Recognition of Iron-Regulated Protein A by a Minibinder

A protein surface that mixes charged side chains, small nonpolar patches and exposed backbone poses a problem of compensation: a partner must repay each polar group for the water it displaces while fitting closely against the rest. Iron-regulated protein A from Bacteroidota presented such a surface, built from helices and loops and rich in acidic residues. Every structure and every verdict on binding below came from computation, not experiment.

Target sequence: MKLKITMLGLALTAIAFTGCKKDDDETTTTTTVTNEKVVLDFADYIAHYAYSDLAGETTDLYTKIAAFNAAPDDTKLQACKDSWKASRLVWEKTESFLFGPVATDNIDPRIDTWPVNFNDLEIILANGQPFTASYIDGLDDALKGFHPIEYLLFGQDGDKTAAQFTPRQFEYLEALALNLKTLTGDLATGWDPQNNSSYYHEFQSAGNGSANYPTLLSAYEEMVNAMAGICDEVANRKISEPFVAQNPELEESPFAKNSITDFTNNIRGVEAVYLGNIGNDAAGLEDIVRKHNLSLDSNIKTKINNAKTALGNITVPFGEAIFSQPIQVQNAIDAINELKTVLETDLMDFVQLHVD

Starting binder sequence: MLKLGVFPSLEDAVDAAHKLFPEVGREDIERALRGNVEAAAELLEDYVDQVLLFPSGSAIARAQKGKYELLLVFRPDGSVVAISPRSKYYR

Modelled complex:
């Protein structure tokens, strides 16, 4: 059990002297969570933790791609595919808080733009242009980041083998993976507490000297807006655009067939911010909501679970589901929009009422 | 997400697109929708974010002006799907 230490001021010495007996009965571990602690814990246990994890995953991806390029075989290719999915999982959860360095340094579109520009990609592969770091970083967003890497690893139909790689594809793949590692490393640096100029300190000083967050409430509003924002993006862009157009080529992760997993992990990211738990239990918005409005807490959790359940009812790859499971696809859109509405109305009103 | 529709007539598609991009003349919109994704991109040059051609023979053009966005999906059969993905969260 993770021990939450409350900052009730004195708790440290008085508790230490009591000679406590731990009861075997299940206890409700209710800690008093201050409004400030949610913001402190977001910076430390959500953003810093997740972007450190992402930088580790993309470093692993780069390492596996370099090993694959040095001695190609299908086992190493599979390790690259698996590492790509592991990196996606972490990134998709971080899309629940698309503020700070990811937005201000424009990193989101630089690593996560789709669809791939196939015509320009084939031109790049056909020419002899050196793949320097600056050349790759200067490419149009549809030619770098997660989805061109996905295309190279999985192929158009998801069945690419090591023998199908050209020397030029190996060079492009490795250069793309290095760019992704670099940009996600910059995200981790941007939330590093040991970096005195990091966004970590801007966020934690909300209402206490932060230029970006002049009040504690402004940090809460940013968190809630970002949670509602990813719900809006999933329902009304990622799912709706290919579905409404009846065109699977608009799908986010078509090559790995990973789009339903992407969408589900976006919702799990919203849940992680709400609960204050993306890997370790910390103070979250839930703790504040439960102090004042148990009905709202229950409704938010119900809407999160409904969204995850509706996505889980899509039982084929998303590119197929837009044709064969239109009811389930529409139900997922509706469930995620219901979650968005609760976040952007009821939760936003709640924090505006209770956080000062 | 606002779906403007699959338009059986060019006039209907022009009317819908003009409501989203009132600064672009109706005649210019009509020429773009009659051409293809490249003609649409040339006409909307200042606002075009994305132009892509797909192996299926479909293509897209995405244009944005302020809070207004238009996604045109050109189908291989020559029909066009027009979508306005409006969002206060998009950036």
């Amino acid at each position: 059990m993770k021990l939450k230490i409350t900052m009730l001021g004195l708790a440290l010495t008085a508790i230490a002297f009591t000679g406590c007996k731990k009861d075997d009965d299940e206890t409700t571990t209710t800690t008093t969570v201050t409004n400030e602690k949610v913001v402190l814990d977001f910076a430390d246990y959500i953003a810093h933790y997740a972007y450190s994890d992402l930088a580790g995953e993309t470093t692993d991806l780069y390492t596996k791609i370099a090993a694959f390029n040095a001695a190609p075989d299908d086992t190493k290719l599979q390790a690259c595919k698996d590492s790509w999915k592991a990196s996606r999982l972490v990134w998709e959860k971080t899309e629940s808080f698309l503020f700070g360095p990811v937005a201000t340094d424009n990193i989101d579109p630089r690593i996560d733009t789709w669809p791939v520009n196939f015509n320009d990609l084939e031109i790049i592969l056909a020419n002899g242009q050196p793949f320097t770091a600056s050349y790759i970083d200067g490419l149009d967003d549809a030619l770098k980041g997660f989805h061109p890497i996905e295309y190279l690893l999985f192929g158009q139909d998801g069945d690419k083998t090591a023998a199908q790689f050209t020397p030029r594809q190996f060079e492009y793949l490795e250069a793309l993976a290095l760019n992704l590692k670099t940009l996600t490393g910059d995200l981790a640096t941007g939330w590093d507490p040991q970096n005195n100029s990091s966004y970590y300190h801007e966020f934690q000083s909300a209402g206490n000297g932060s230029a970006n967050y002049p009040t504690l409430l402004s940090a809460y509003e940013e968190m809630v807006n970002a949670m509602a924002g990813i719900c809006d993006e999933v329902a009304n862009r990622k799912i709706s655009e290919p579905f409404v157009a009846q065109n699977p080529e608009l799908e986010e992760s078509p090559f790995a067939k990973n789009s339903i997993t992407d969408f589900t992990n976006n919702i799990r990211g919203v849940e992680a911010v709400y609960l204050g738990n993306i890997g370790n239990d910390a103070a979250g918005l839930e703790d504040i909501v439960r102090k004042h409005n148990l009905s709202l807490d229950s409704n938010i959790k119900t809407k999160i679970n409904n969204a995850k359940t509706a996505l889980g009812n899509i039982t084929v790859p998303f590119g197929e589901a837009i044709f064969s499971q239109p009811i389930q696809v529409q139900n997922a859109i509706d469930a995620i929009n219901e979650l968005k509405t609760v976040l952007e109305t009821d939760l936003m009103d709640f924090v505006q009422l209770h956080v000062d | 997400m606002l779906k403007l529709g699959v338009f059986p007539s060019l006039e209907d598609a022009v009317d819908a697109a003009h409501k989203l991009f009132p600064e672009v003349g109706r005649e210019d919109i009509e020429r773009a929708l009659r051409g293809n994704v490249e003609a649409a991109a040339e006409l909307l040059e200042d606002y075009v974010d994305q132009v892509l051609l797909f192996p299926s023979g479909s293509a897209i053009a995405r244009a944005q002006k302020g809070k207004y966005e238009l996604l045109l999906v050109f189908r291989p059969d020559g029909s066009v799907v027009a979508i306005s993905p409006r969002s206060k969260y998009y950036r």

The binder ended at residue 91, so all higher numbers belong to the target. Its strands lay across the site, with Phe54 against Pro115, Glu249 and Leu250, and with Arg62 and Glu69 paired to Glu241 and Arg237, respectively. Each mutant was made from, and compared with, the best design so far, called the incumbent.

The substitution S58R replaced a strand 3 serine that hydrogen-bonded to the target's Asn247 and Glu249. The mutant underperformed severely in silico and was discarded. No reliable binding pose emerged. Although arginine could in principle pair with Glu249, it was probably too bulky for the space.

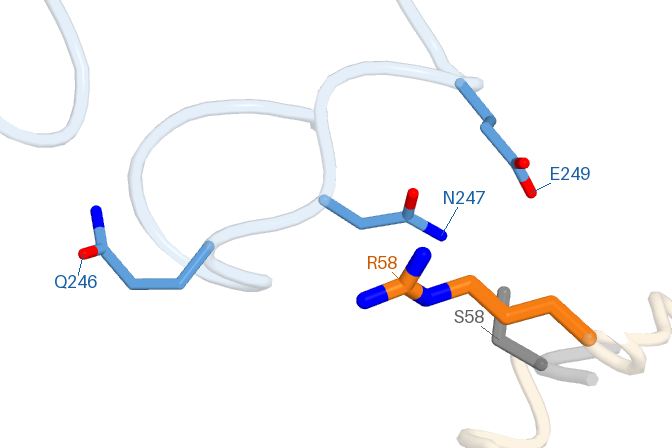
S58R beside the target's Gln246, Asn247 and Glu249, with the old side chain gray, the new one orange and target residues blue. Each close-up shows one of several predicted models, with close polar atoms joined by dashes; the discussion ignores those that don't recur across predictions.

F54L altered the strand 2 phenylalanine, while R75M removed a strand 4 hydrogen bond to the backbone of Ala245. The pair was predicted to destabilize the complex and was dropped. Leu54 no longer reached Leu250, and Met75 only grazed the target. A smaller nonpolar surface and a missing donor could each have contributed.

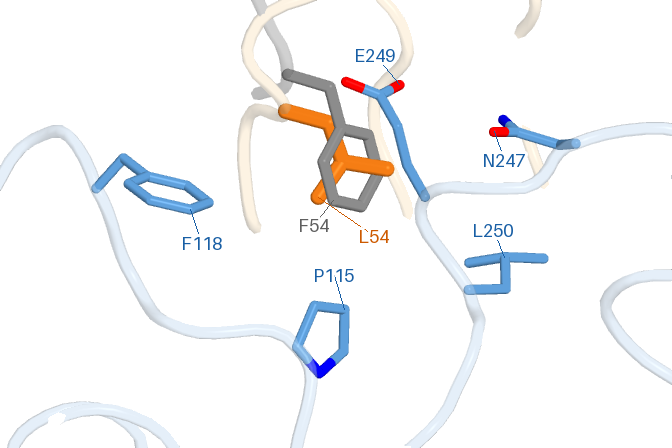
F54L with the target's Pro115, Phe118, Asn247, Glu249 and Leu250.

A41V, L52N and P85H were tested together. Ala41, in helix 3, had no steady target contact; Leu52, in strand 2, rested on Pro115 and Asn117; and Pro85, in strand 5, lay against Arg237. This mutant outperformed the starting design in silico and became the incumbent. Val41 stayed clear of the target, but Asn52 hydrogen-bonded to the backbone of Pro115 and Val116, and nearby Gln50 to that of Trp114. His85 packed against Asn236 and Arg237. An amide can satisfy exposed peptide groups as leucine cannot, which plausibly helped, though no substitution was tested alone.

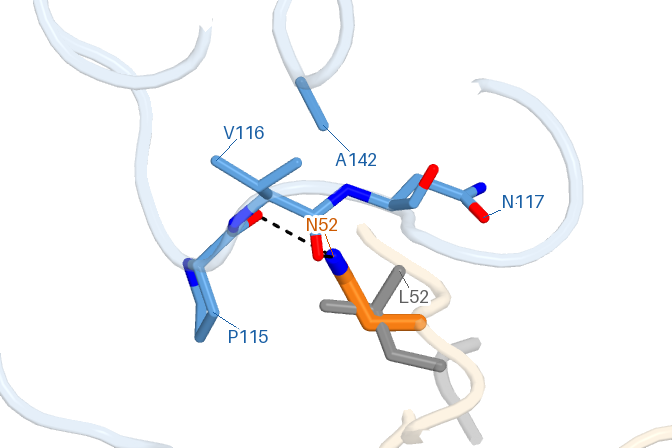
L52N with the target's Pro115, Val116, Asn117 and Ala142.

M1E changed the binder's N-terminal residue, which made no lasting contact with the target. The substitution was predicted to stabilize the complex and was kept. Glu1 made no such contact either, leaving the gain unexplained.

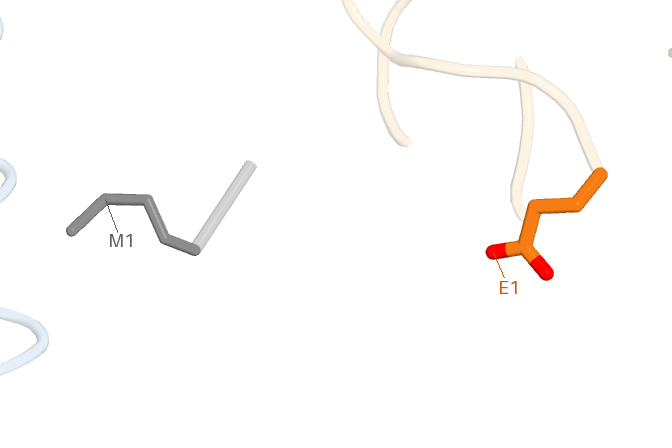
M1E, with no target residue near enough to be drawn.

P55E, E69R and R91V changed a loop proline that brushed Glu249, the strand 4 glutamate paired with Arg237, and the terminal arginine, by then paired with Glu222. A large destabilization was predicted, and the incumbent stood. None of the new residues engaged the target steadily. Forfeiting both salt bridges was a likely cause, especially as Arg69 put a positive charge where a negative one had complemented Arg237.

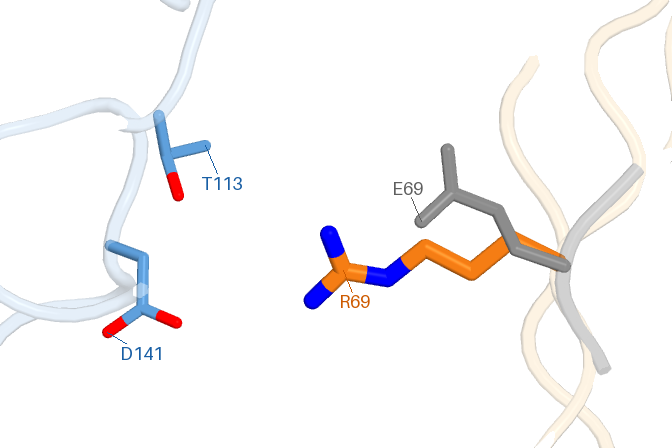
E69R with the target's Thr113 and Asp141.

E69H changed the partner of Arg237 on its own. It underperformed in silico and was set aside. His69 scarcely met Arg237, and the binder shifted, with His85 trading a hydrogen bond to Glu241 for one to Asp232. A largely neutral imidazole apparently could not replace the carboxylate that had helped hold the binder in register.

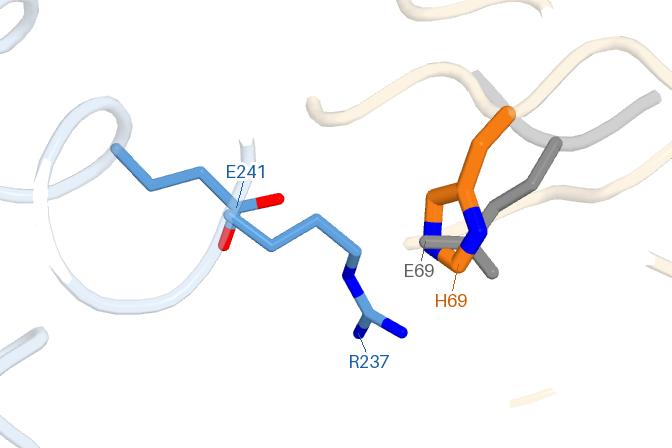
E69H with the target's Arg237 and Glu241.

S56P and Y89I affected separate loops. Ser56 hydrogen-bonded to Glu249 through both backbone and side chain, and Tyr89 leaned on Pro109. The mutant fell far below the incumbent in silico and was rejected. It had no dependable pose. Proline lacks both the backbone NH and the hydroxyl with which serine can hold a carboxylate, although losing the tyrosine ring may also have mattered.

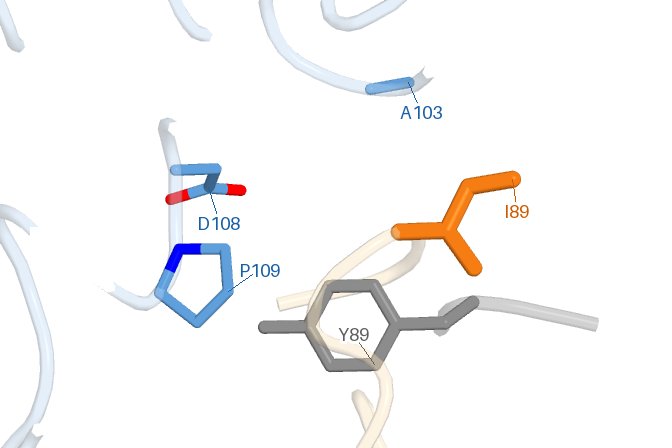
Y89I with the target's Ala103, Asp108 and Pro109.

S87R lengthened a loop residue that made only glancing contact with Arg237. Predicted stability was essentially unchanged, so the serine stayed. Arg87 was equally detached, suggesting that this peripheral position had room to spare.

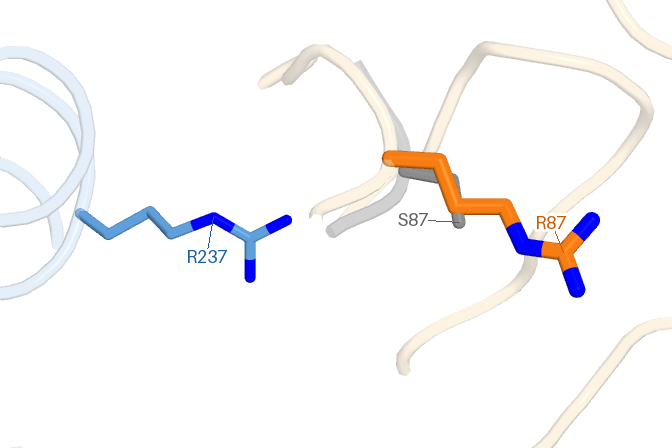
S87R with the target's Arg237.

D49Y changed a strand 2 residue with no steady target contact, and S58A removed the hydroxyl that bonded to Asn247 and Glu249. Together they were predicted to stabilize the complex, and both entered the incumbent. Tyr49 remained uninvolved and Ala58 barely reached its neighbors, while Tyr89 gained packing against Ala103. These contacts did not clearly account for the improvement. Given the arginine result, however, small size seemed more important than hydrogen bonding at position 58.

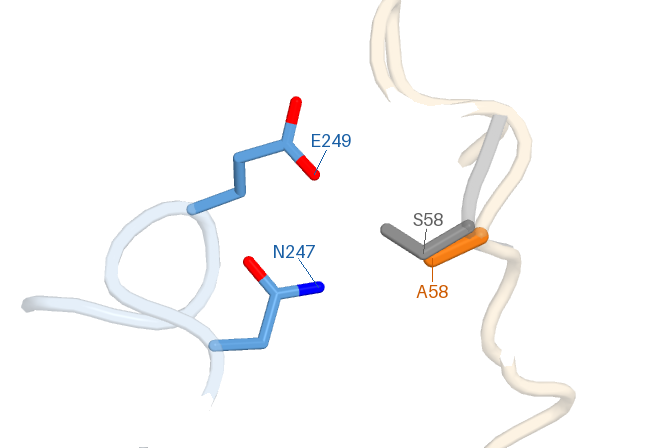
S58A with the target's Asn247 and Glu249.

F54P and S56A changed the ring lying on Pro115, Glu249 and Leu250 and the serine bonded to Glu249. The mutant underperformed badly in silico and was not retained. No convincing pose was found. Proline offers less surface and tends to disrupt strands, and alanine has no hydroxyl, so either could have loosened this region.

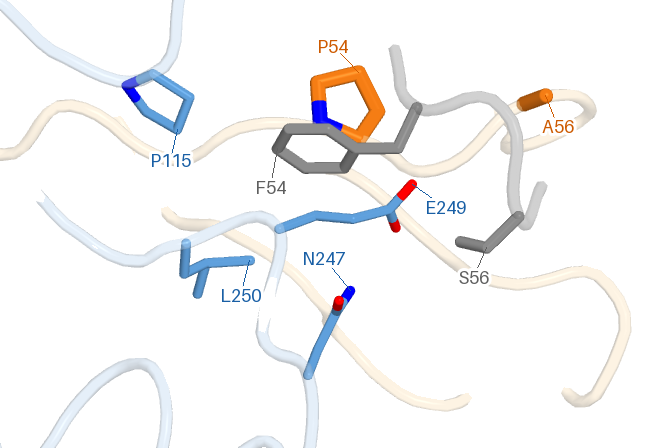
F54P and S56A with the target's Pro115, Asn247, Glu249 and Leu250.

L71M and H85S acted around Glu241. Leu71, in strand 4, packed against it, while His85 hydrogen-bonded to it and to the backbone of Asn236. The pair was predicted to destabilize the complex strongly and was abandoned. Met71 preserved the packing, but Ser85 kept only a contact with Arg237, and Arg86 lost its backbone hydrogen bond to that residue. Serine's shorter reach was the likelier culprit.

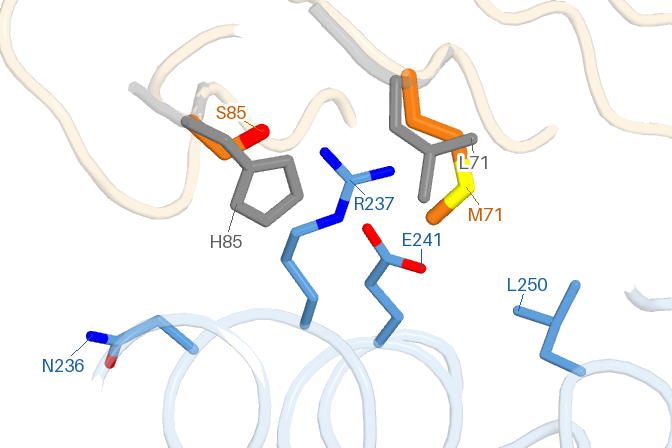
H85S and L71M with the target's Asn236, Arg237, Glu241 and Leu250.

N52L and H85P restored the starting residues in place of those bonded to the Pro115 loop and to Asn236 and Glu241, while S87N changed the serine skirting Arg237. In silico the mutant underperformed by a wide margin, leaving the incumbent in place. The binder shifted, and the hydrogen bonds of positions 50, 52, 85 and 86 disappeared. Since position 87 had tolerated arginine, the reversions were probably responsible, though their shares could not be separated.

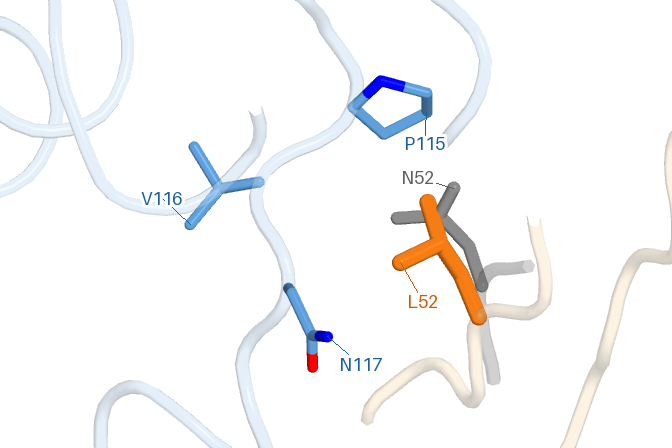
N52L with the target's Pro115, Val116 and Asn117.

Q50Y, S56Y and R86D replaced residues hydrogen-bonded to the Trp114 backbone, Glu249 and Arg237, respectively. The predicted destabilization was large, and none was kept. Tyr50 found the Pro115 backbone and packed against Ala142, but Tyr56 hardly touched Glu249 and Asp86 disengaged. The binder moved, and Lys88 lost its salt bridge to Asp108. The new aromatic contacts apparently could not repay these polar losses.

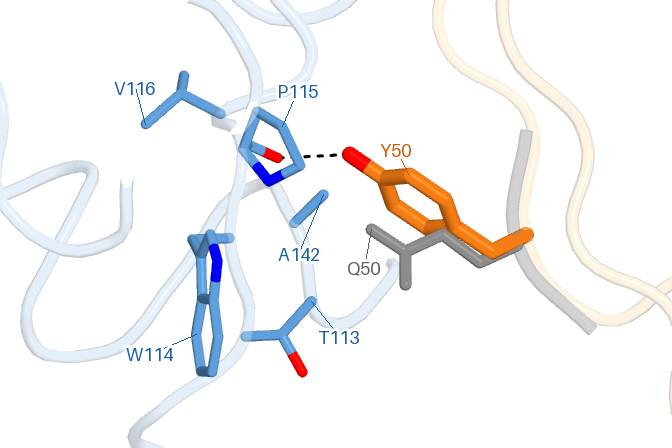
Q50Y with the target's Thr113, Trp114, Pro115, Val116 and Ala142.

V81E placed a charge on a strand 5 residue at the fringe of Val244, and R91I replaced the partner of Glu222. This mutant greatly underperformed in silico and was discarded. Glu81 merely skimmed Val244 and Ala245, and Ile91 had no steady contact. The broken salt bridge, or an unpaired carboxylate beside nonpolar residues, may have been to blame.

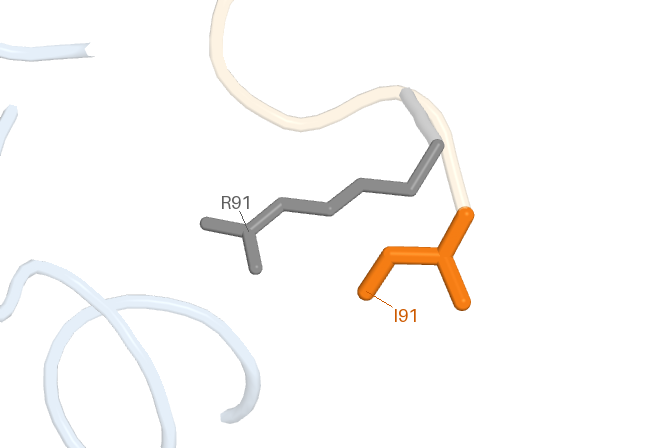
R91I, with no target residue near enough to be drawn.

The best design overall carried M1E, A41V, D49Y, L52N, S58A and P85H. It far outperformed the starting binder in silico, with a confidently modelled interface.

Final binder sequence: ELKLGVFPSLEDAVDAAHKLFPEVGREDIERALRGNVEAAVELLEDYVYQVNLFPSGAAIARAQKGKYELLLVFRPDGSVVAISHRSKYYR

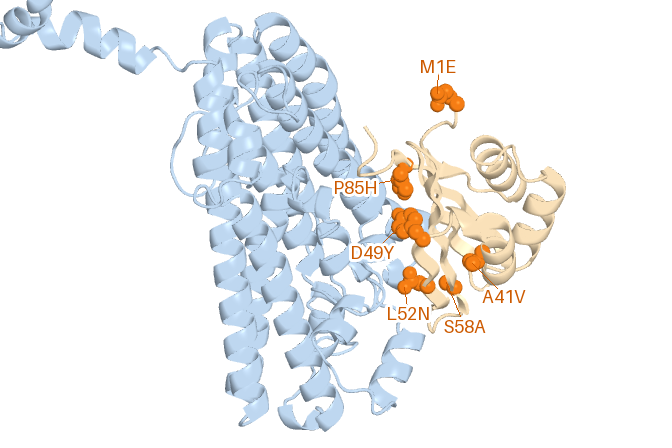
The final complex, with the target pale blue, the binder pale orange and side chains that differ from the start as orange spheres.

The predictions favored a nonpolar center held in register by polar contacts. In that center, binder Phe54 and Ile60 covered Pro115 and Leu250, while Leu71, Val73 and Ile83 lay along Glu241, Val244 and Ala245. Around it, the preferred residues were amides at 50 and 52 for the backbone of Trp114 to Val116, serine at 56 for Glu249, a small side chain at 58, and histidine at 85 for Asn236 and Glu241. Charges were matched by Glu69 against Arg237, Arg62 against Glu241, Lys88 against Asp108 and Glu233, and Arg91 against Glu222.

The clearest things to avoid, by these predictions, were arginine's bulk at 58 and loss of the acid at 69. Shrinking Phe54 or replacing Ser56, His85 or Arg91 was also disfavored, although those changes were only ever tested alongside others.